The target was the Thoeris anti-defense 2-like domain-containing protein from Eubacteriales.

Target sequence: MYIHEAVREALKKNTLIIRASAKETESDTYSAIRPTNSYDTCLLLVMKGERIDRACRWWNPTADDLMADDWTVIKE

Starting antibody Fv, with heavy (HC) and light (LC) chains each numbered sequentially: VH: EVQLVQSGAEVKKPGASVKVSCKASGYTFTKRWTHWVRQAPGQGLEWIGGILPRFDVTKYRQKFQGRVTMTADTSTSTVYMELSSLRSEDTAVYYCARTNSFDTSSGYYFYLAVWGQGTLVTVSS VL: DVQVTQSPSSLSASVGDRVTITCRSSQSHPLYPSPLRISWYLHKPGKAPQLLIYEASKRASGVPDRFSGSGSGTDFTLTISSLQPEDFATYYCMQNHYSRATFGQGTKVEIK

Computed backbone of the complex, before any changes:
Amino acid sequence: MYIHEAVREALKKNTLIIRASAKETESDTYSAIRPTNSYDTCLLLVMKGERIDRACRWWNPTADDLMADDWTVIKE
Amino acid sequence: EVQLVQSGAEVKKPGASVKVSCKASGYTFTKRWTHWVRQAPGQGLEWIGGILPRFDVTKYRQKFQGRVTMTADTSTSTVYMELSSLRSEDTAVYYCARTNSFDTSSGYYFYLAVWGQGTLVTVSS
Amino acid sequence: DVQVTQSPSSLSASVGDRVTITCRSSQSHPLYPSPLRISWYLHKPGKAPQLLIYEASKRASGVPDRFSGSGSGTDFTLTISSLQPEDFATYYCMQNHYSRATFGQGTKVEIK
């Protein structure tokens, strides 16, 4: 799905969004986005397995992120 | 060593379903996309879709949307492709393939590095 | 979706000939101008497809150096510098768009 569809679903279901294609790695570490309407904007979460290892405020999307069709929702 | 081993040939009647398996070895298959590609007699290679088991994400070519389902069984390291409402045009050799991919400054890129041996599916009256 | 067209559809050549196959994308994606999205495959009847070239120009492991790839933008070329008897096959280019893929229609190389 496109990012606006994924954000809508994530806000409704209280879930995270990821770029599905960007997660092809042997590492358990991956990035996920928590959409918010707060001053922190969308959060960039560094995940290790099922746990949040680090949370960073103010995720900055690339043009590729904004145009991509491989966004999906995942549960925390 | 990285290998993909597919299930054997199948003969089906129109309207039936077929489920082809692709067993992965030598890598963590849940963290890699597995794609399915077919070749009908006298035709070129046709991409069907793919699955990334880690996040339970599937992508299908639009013409197969609603007829194809891809699933994974982590306990057996196996990906499945099920094609329903079979027609004679679905007669083909079906291949699974694992991606190699990398993220670049210009975006996501992949290619199909490792292929299964193929599974002949024949749909005939 | 991006469409990918190969040329020629078929060709006949002798052992030792230089063979050139072209692959044209319907457009360079404005956000992805990189030629790295093209890969080339060899396919023989009764065998699985085999990766030859990835990232437009890089040879896969075990692929002879007579195979080379080049190109940029929307136009890409696979070259076989000296055709061998084992090289008669159908050749495909592939371009990805995120998690989706599109193959060219194929080029059949027949040894005369």

All structures and effects on binding here are computed predictions, plausible but never measured.

## Design 1

Changing K to D at HC position 31, L to F at 52 and S to G at 101 produced tighter predicted binding than the start. D31 traded a salt bridge with target D28 for one with target K23. F52 kept leucine's contact with target A20 and added K23 and E24, while G101 gave up a hydrogen bond to target E24. The pose shifted too, and no single edit could be credited. This became the baseline.

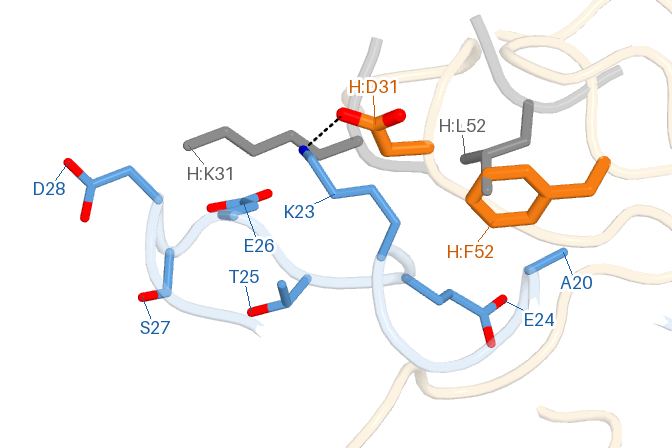
K to D at HC 31 and L to F at HC 52 near target A20, K23, E24 and D28, with old side chains gray, new ones orange and the target blue. Each close-up shows one of several predicted models, with close polar atoms joined by dashes; only those that persist from model to model count as bonds in the text.

## Design 2

W to T at HC position 33, F to R at HC 52 and Y to F at LC 98 added up to a large predicted setback. W33 had hydrogen-bonded to target S21 and E24, F52 had covered target A20, K23 and E24, and Y98 had met target D64 and M67. The variant could not be placed reliably, perhaps because both HC rings were gone.

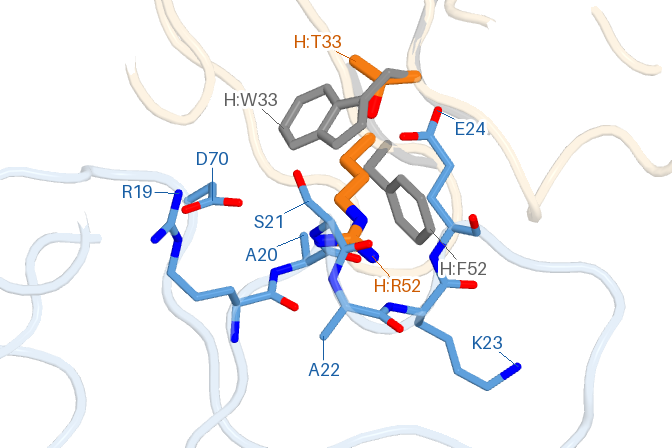
F to R at HC 52 and W to T at HC 33, overlaid on the baseline pose near target A20, S21, E24 and D70.

## Design 3

With F to S at HC position 55, the binder was predicted to bind far more weakly than the baseline. F55 had nestled among target I18, A20, K23, T72 and I74. Small, polar serine probably could not cover this largely nonpolar patch, and no dependable pose emerged.

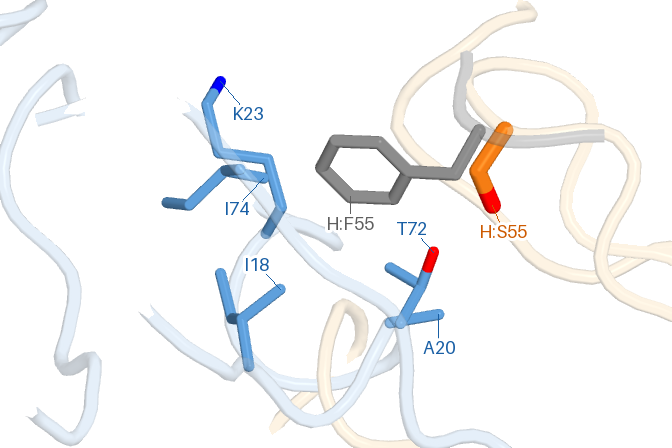
F to S at HC 55, overlaid on the baseline pose near target I18, A20 and I74.

## Design 4

R to T at HC position 54 plus G to R at HC 101 sharply reduced predicted affinity. R54 had sat near the like-charged target K23, and G101 had grazed target E24. Crowding at 101 might have outweighed any relief of repulsion, but the new pose was too uncertain to tell.

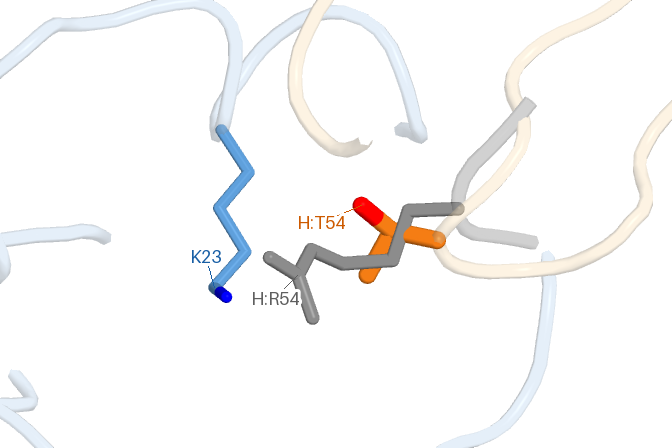
R to T at HC 54 beside target K23.

## Design 5

For F to Q at HC position 52 with F to S at HC 102, the computed result was a large loss in binding. Both rings had rested against target E24, with F102 also reaching target S21. The polar replacements presumably gave up that packing, and the complex was left poorly defined.

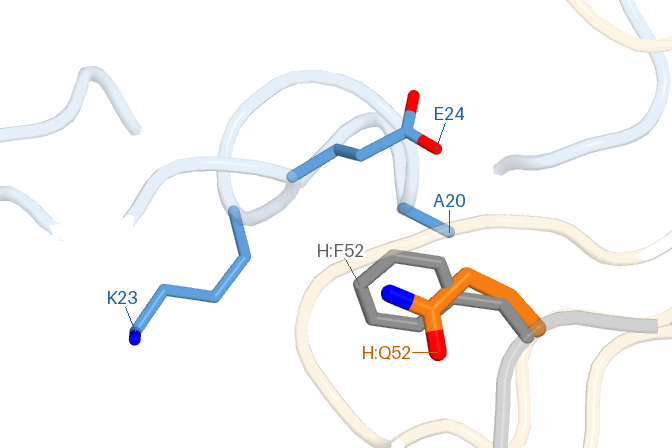
F to Q at HC 52, overlaid on the baseline pose near target A20, K23 and E24.

## Design 6

F to Y at HC position 52 was predicted to leave the binder much less able to bind. Only a hydroxyl was added, yet no convincing pose remained. The space between target A20, K23 and E24 seemed to suit a purely nonpolar ring.

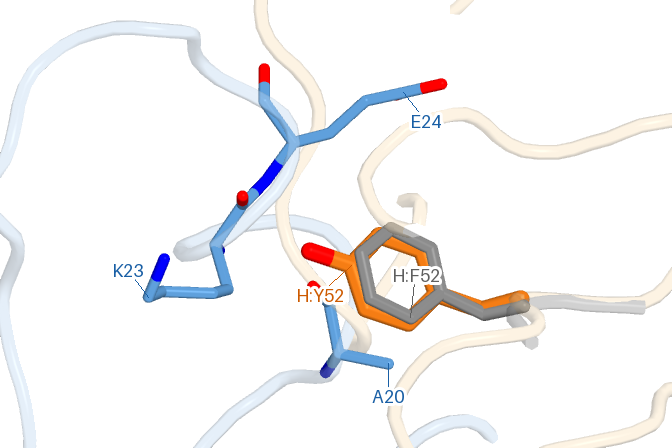
F to Y at HC 52, overlaid on the baseline pose near target A20, K23 and E24.

## Design 7

F to Y at HC position 55, G to Y at HC 101 and Y to R at LC 98 produced much looser modelled binding. With no trustworthy placement, the possible causes included a hydroxyl near target I18 and I74, extra bulk beside target E24, and lost ring contact with target D64 and M67.

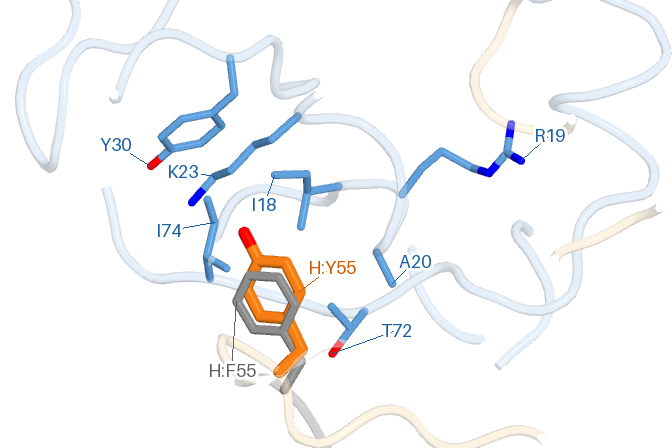
F to Y at HC 55 among target I18, A20, T72 and I74.

## Design 8

K to N at HC position 59 and D to H at HC 103 amounted to a large predicted improvement. K59 had only brushed target D69, whereas N59 hydrogen-bonded to its backbone. D103 had lacked a lasting contact, but H103 lay against target S21 and bonded to its backbone. Removing an acid near an acidic target loop may also have helped. Both edits entered the baseline, their separate shares unknown.

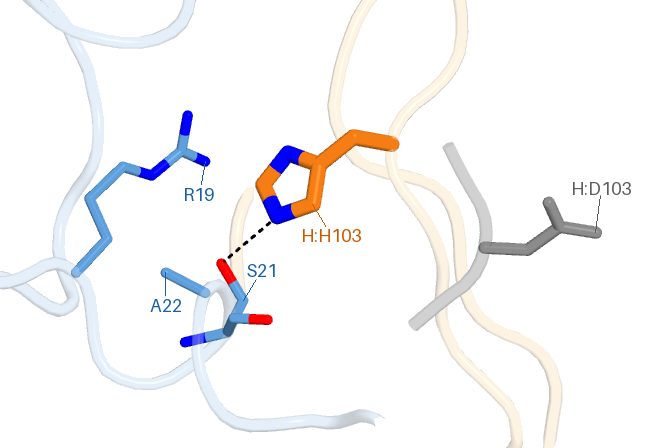
D to H at HC 103 near target R19, S21 and A22, with the old binder overlaid on the new pose.

## Design 9

Carrying R to D at HC position 54 and R to Y at LC 100, the binder was expected to bind far more weakly than the baseline. D54 replaced a like-charge pairing with a salt bridge to target K23, but Y100 lost arginine's salt bridge to target D69. That loss may have mattered more, though neither edit was tried alone.

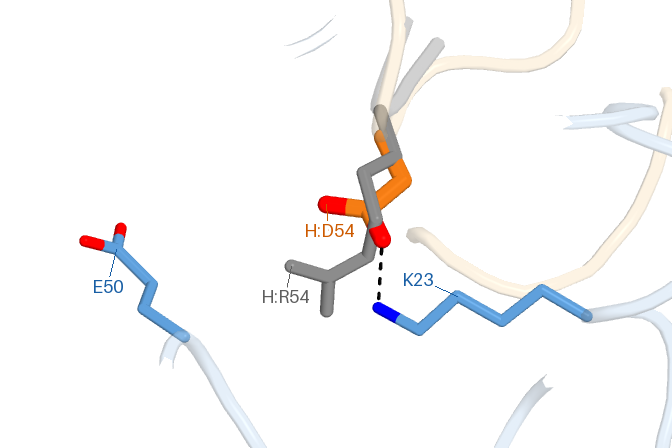
R to D at HC 54 with target K23 and E50.

## Design 10

D to Y at HC position 31 and Y to N at LC 98 greatly reduced predicted affinity. The first removed the charge paired with target K23, and the second removed the ring lying across target D64, M67 and A68. Either could explain why the variant found no clear pose.

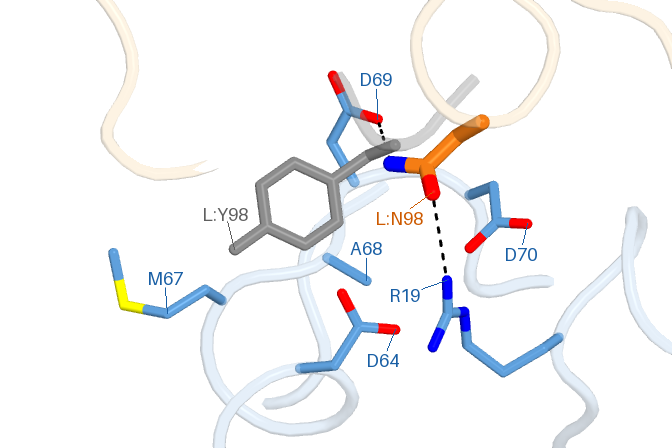
Y to N at LC 98 near target D64, M67 and A68.

## Design 11

For F to H at HC position 52 with S to N at LC 99, the prediction was a large loss in binding. H52 bonded to the backbone of target A20 and K23 but kept close packing only with A20. N99 exchanged serine's hydrogen bonds to target D69 for contact with D70. The new interactions apparently did not make up for the old.

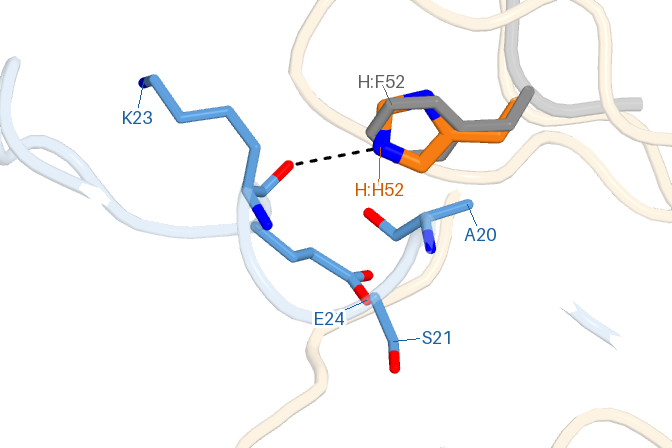
F to H at HC 52 near target A20, K23 and E24.

## Design 12

F to Y at HC position 52, P to V at LC 33 and Y to G at LC 98 were predicted to leave the binder far less able to bind. Y52 hydrogen-bonded to the target backbone but no longer packed against E24. G98 lost tyrosine's hold on target D64, M67 and A68, while LC 33 made no consistent contact either way. The edit at 52 had already fared badly alone.

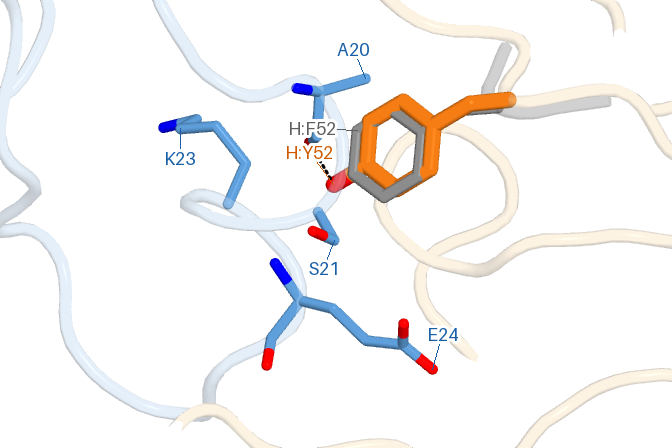
F to Y at HC 52 near target A20, S21, K23 and E24.

## Design 13

T to A at HC position 99 produced much looser predicted binding. Threonine had hydrogen-bonded to target E24, which alanine scarcely reached. The lost hydroxyl probably left that carboxylate short of a partner, a costly thing within an interface.

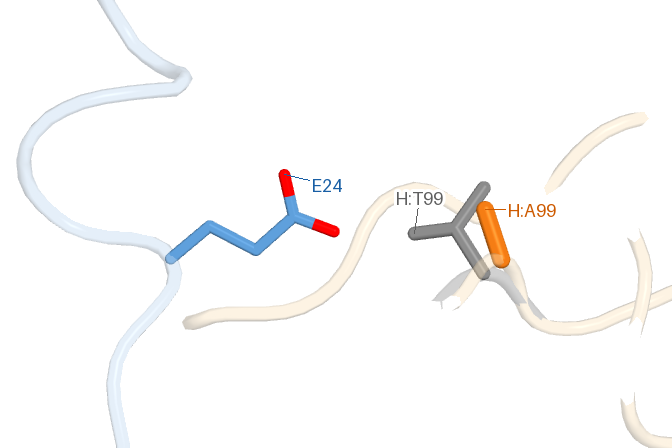
T to A at HC 99 beside target E24.

## Design 14

H to D at LC position 29 was a predicted improvement and joined the baseline. Neither residue held a steady contact with the target. Elsewhere, HC W33 gained a hydrogen bond to target S21, and HC H103 added contact with target A22 and a bond to the E24 backbone. The contacts did not explain how the edit brought this about.

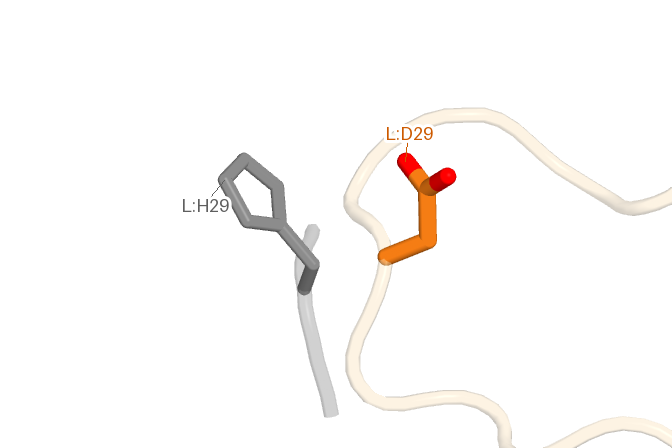
H to D at LC 29, with no target residue close enough to draw.

## Design 15

With V to L at HC position 57 and H to D at HC 103, the binder was modelled as binding far more weakly, without a reliable pose. V57 had fitted against target A20, D70 and T72, where leucine may have been too large. Restoring D103 also removed the histidine that had bonded to the backbone of target S21 and E24.

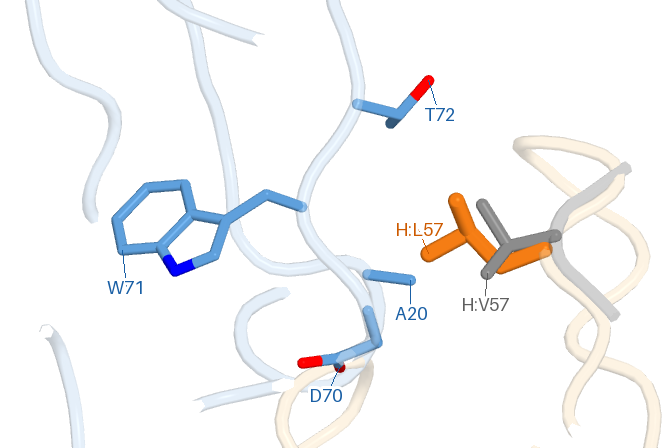
V to L at HC 57, overlaid on the baseline pose near target A20, D70 and T72.

## Design 16

W to K at HC position 33 strongly reduced predicted affinity. Lysine kept a hydrogen bond to target S21 but lost tryptophan's contact with target D70. The salt bridges from HC D31 to target K23 and HC R32 to target E24 also vanished, suggesting that the rigid ring had helped position its neighbours.

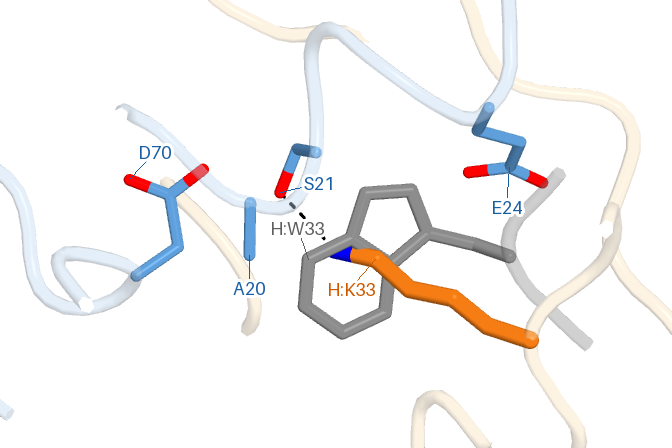
W to K at HC 33 near target S21, E24 and D70.

## Design 17

For D to K at HC position 31, G to R at HC 101 and Y to F at LC 98, the computed result was a large loss in binding. K31 reached the backbone of target T25 but forfeited the salt bridge with K23, and R101 lost glycine's backbone hydrogen bond to target E24. F98 kept tyrosine's contacts, making the HC edits the likelier causes.

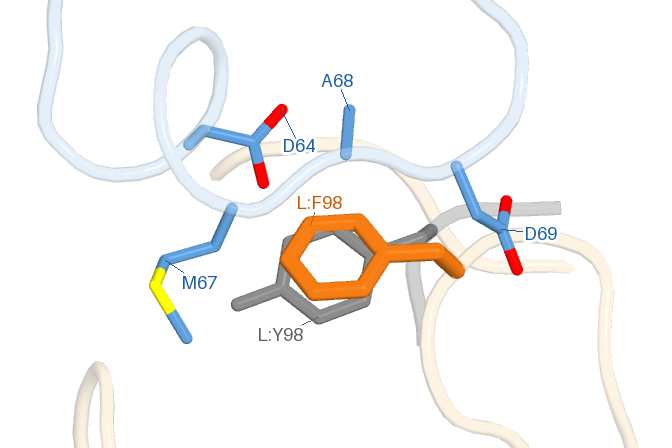
Y to F at LC 98 against target D64, M67 and A68.

## Design 18

H to Y at HC position 103 was predicted to leave the binder less able to bind. Tyrosine leaned on target R19 and A22 and hydrogen-bonded to D65, but lost histidine's bonds to the backbone of target S21 and E24. The smaller ring seemed better matched to that loop.

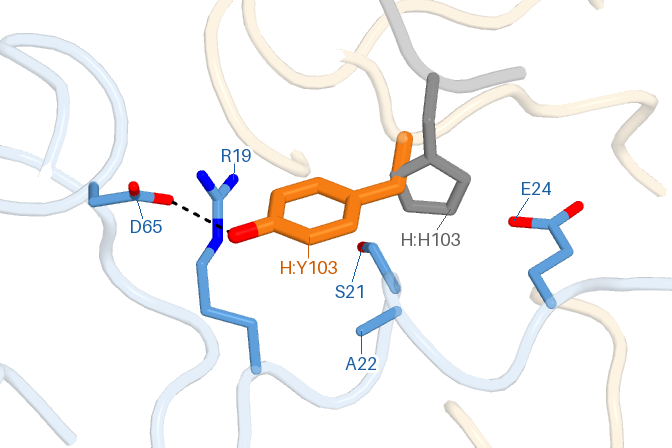
H to Y at HC 103 near target R19, S21, A22, E24 and D65.

## What the predictions favored

Design 14 was the overall best, with far stronger predicted binding than the start. It carried HC D31, F52, N59, G101 and H103, plus LC D29.

Final sequence: VH: EVQLVQSGAEVKKPGASVKVSCKASGYTFTDRWTHWVRQAPGQGLEWIGGIFPRFDVTNYRQKFQGRVTMTADTSTSTVYMELSSLRSEDTAVYYCARTNGFHTSSGYYFYLAVWGQGTLVTVSS VL: DVQVTQSPSSLSASVGDRVTITCRSSQSDPLYPSPLRISWYLHKPGKAPQLLIYEASKRASGVPDRFSGSGSGTDFTLTISSLQPEDFATYYCMQNHYSRATFGQGTKVEIK

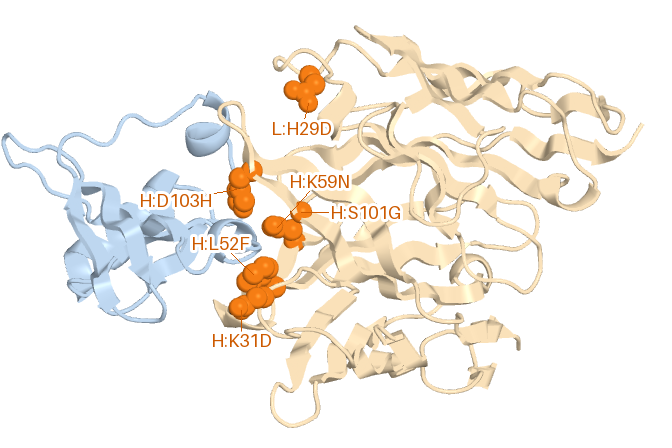
The final complex, with the target pale blue, the binder pale orange and side chains that differ from the start as orange spheres.

The predictions favored a close fit around the target stretch from A20 to E24. Single edits gave the clearest evidence: phenylalanine at HC 52 against that stretch, phenylalanine at HC 55 over target I18 and I74, tryptophan at HC 33, threonine at HC 99 to bond with target E24, and histidine at HC 103 to engage the target backbone.

Combined edits suggested, less firmly, an acid at HC 31 for target K23, glycine at HC 101, and an aromatic ring at LC 98 over target D64, M67 and A68. They also favored meeting target D69 with polar HC N59 and LC S99 and positively charged LC R100.

The changes to avoid, on these predictions, were added polarity at HC 52 or 55, probably bulk at HC 101, and any trade that stripped target E24 or D69 of its partners.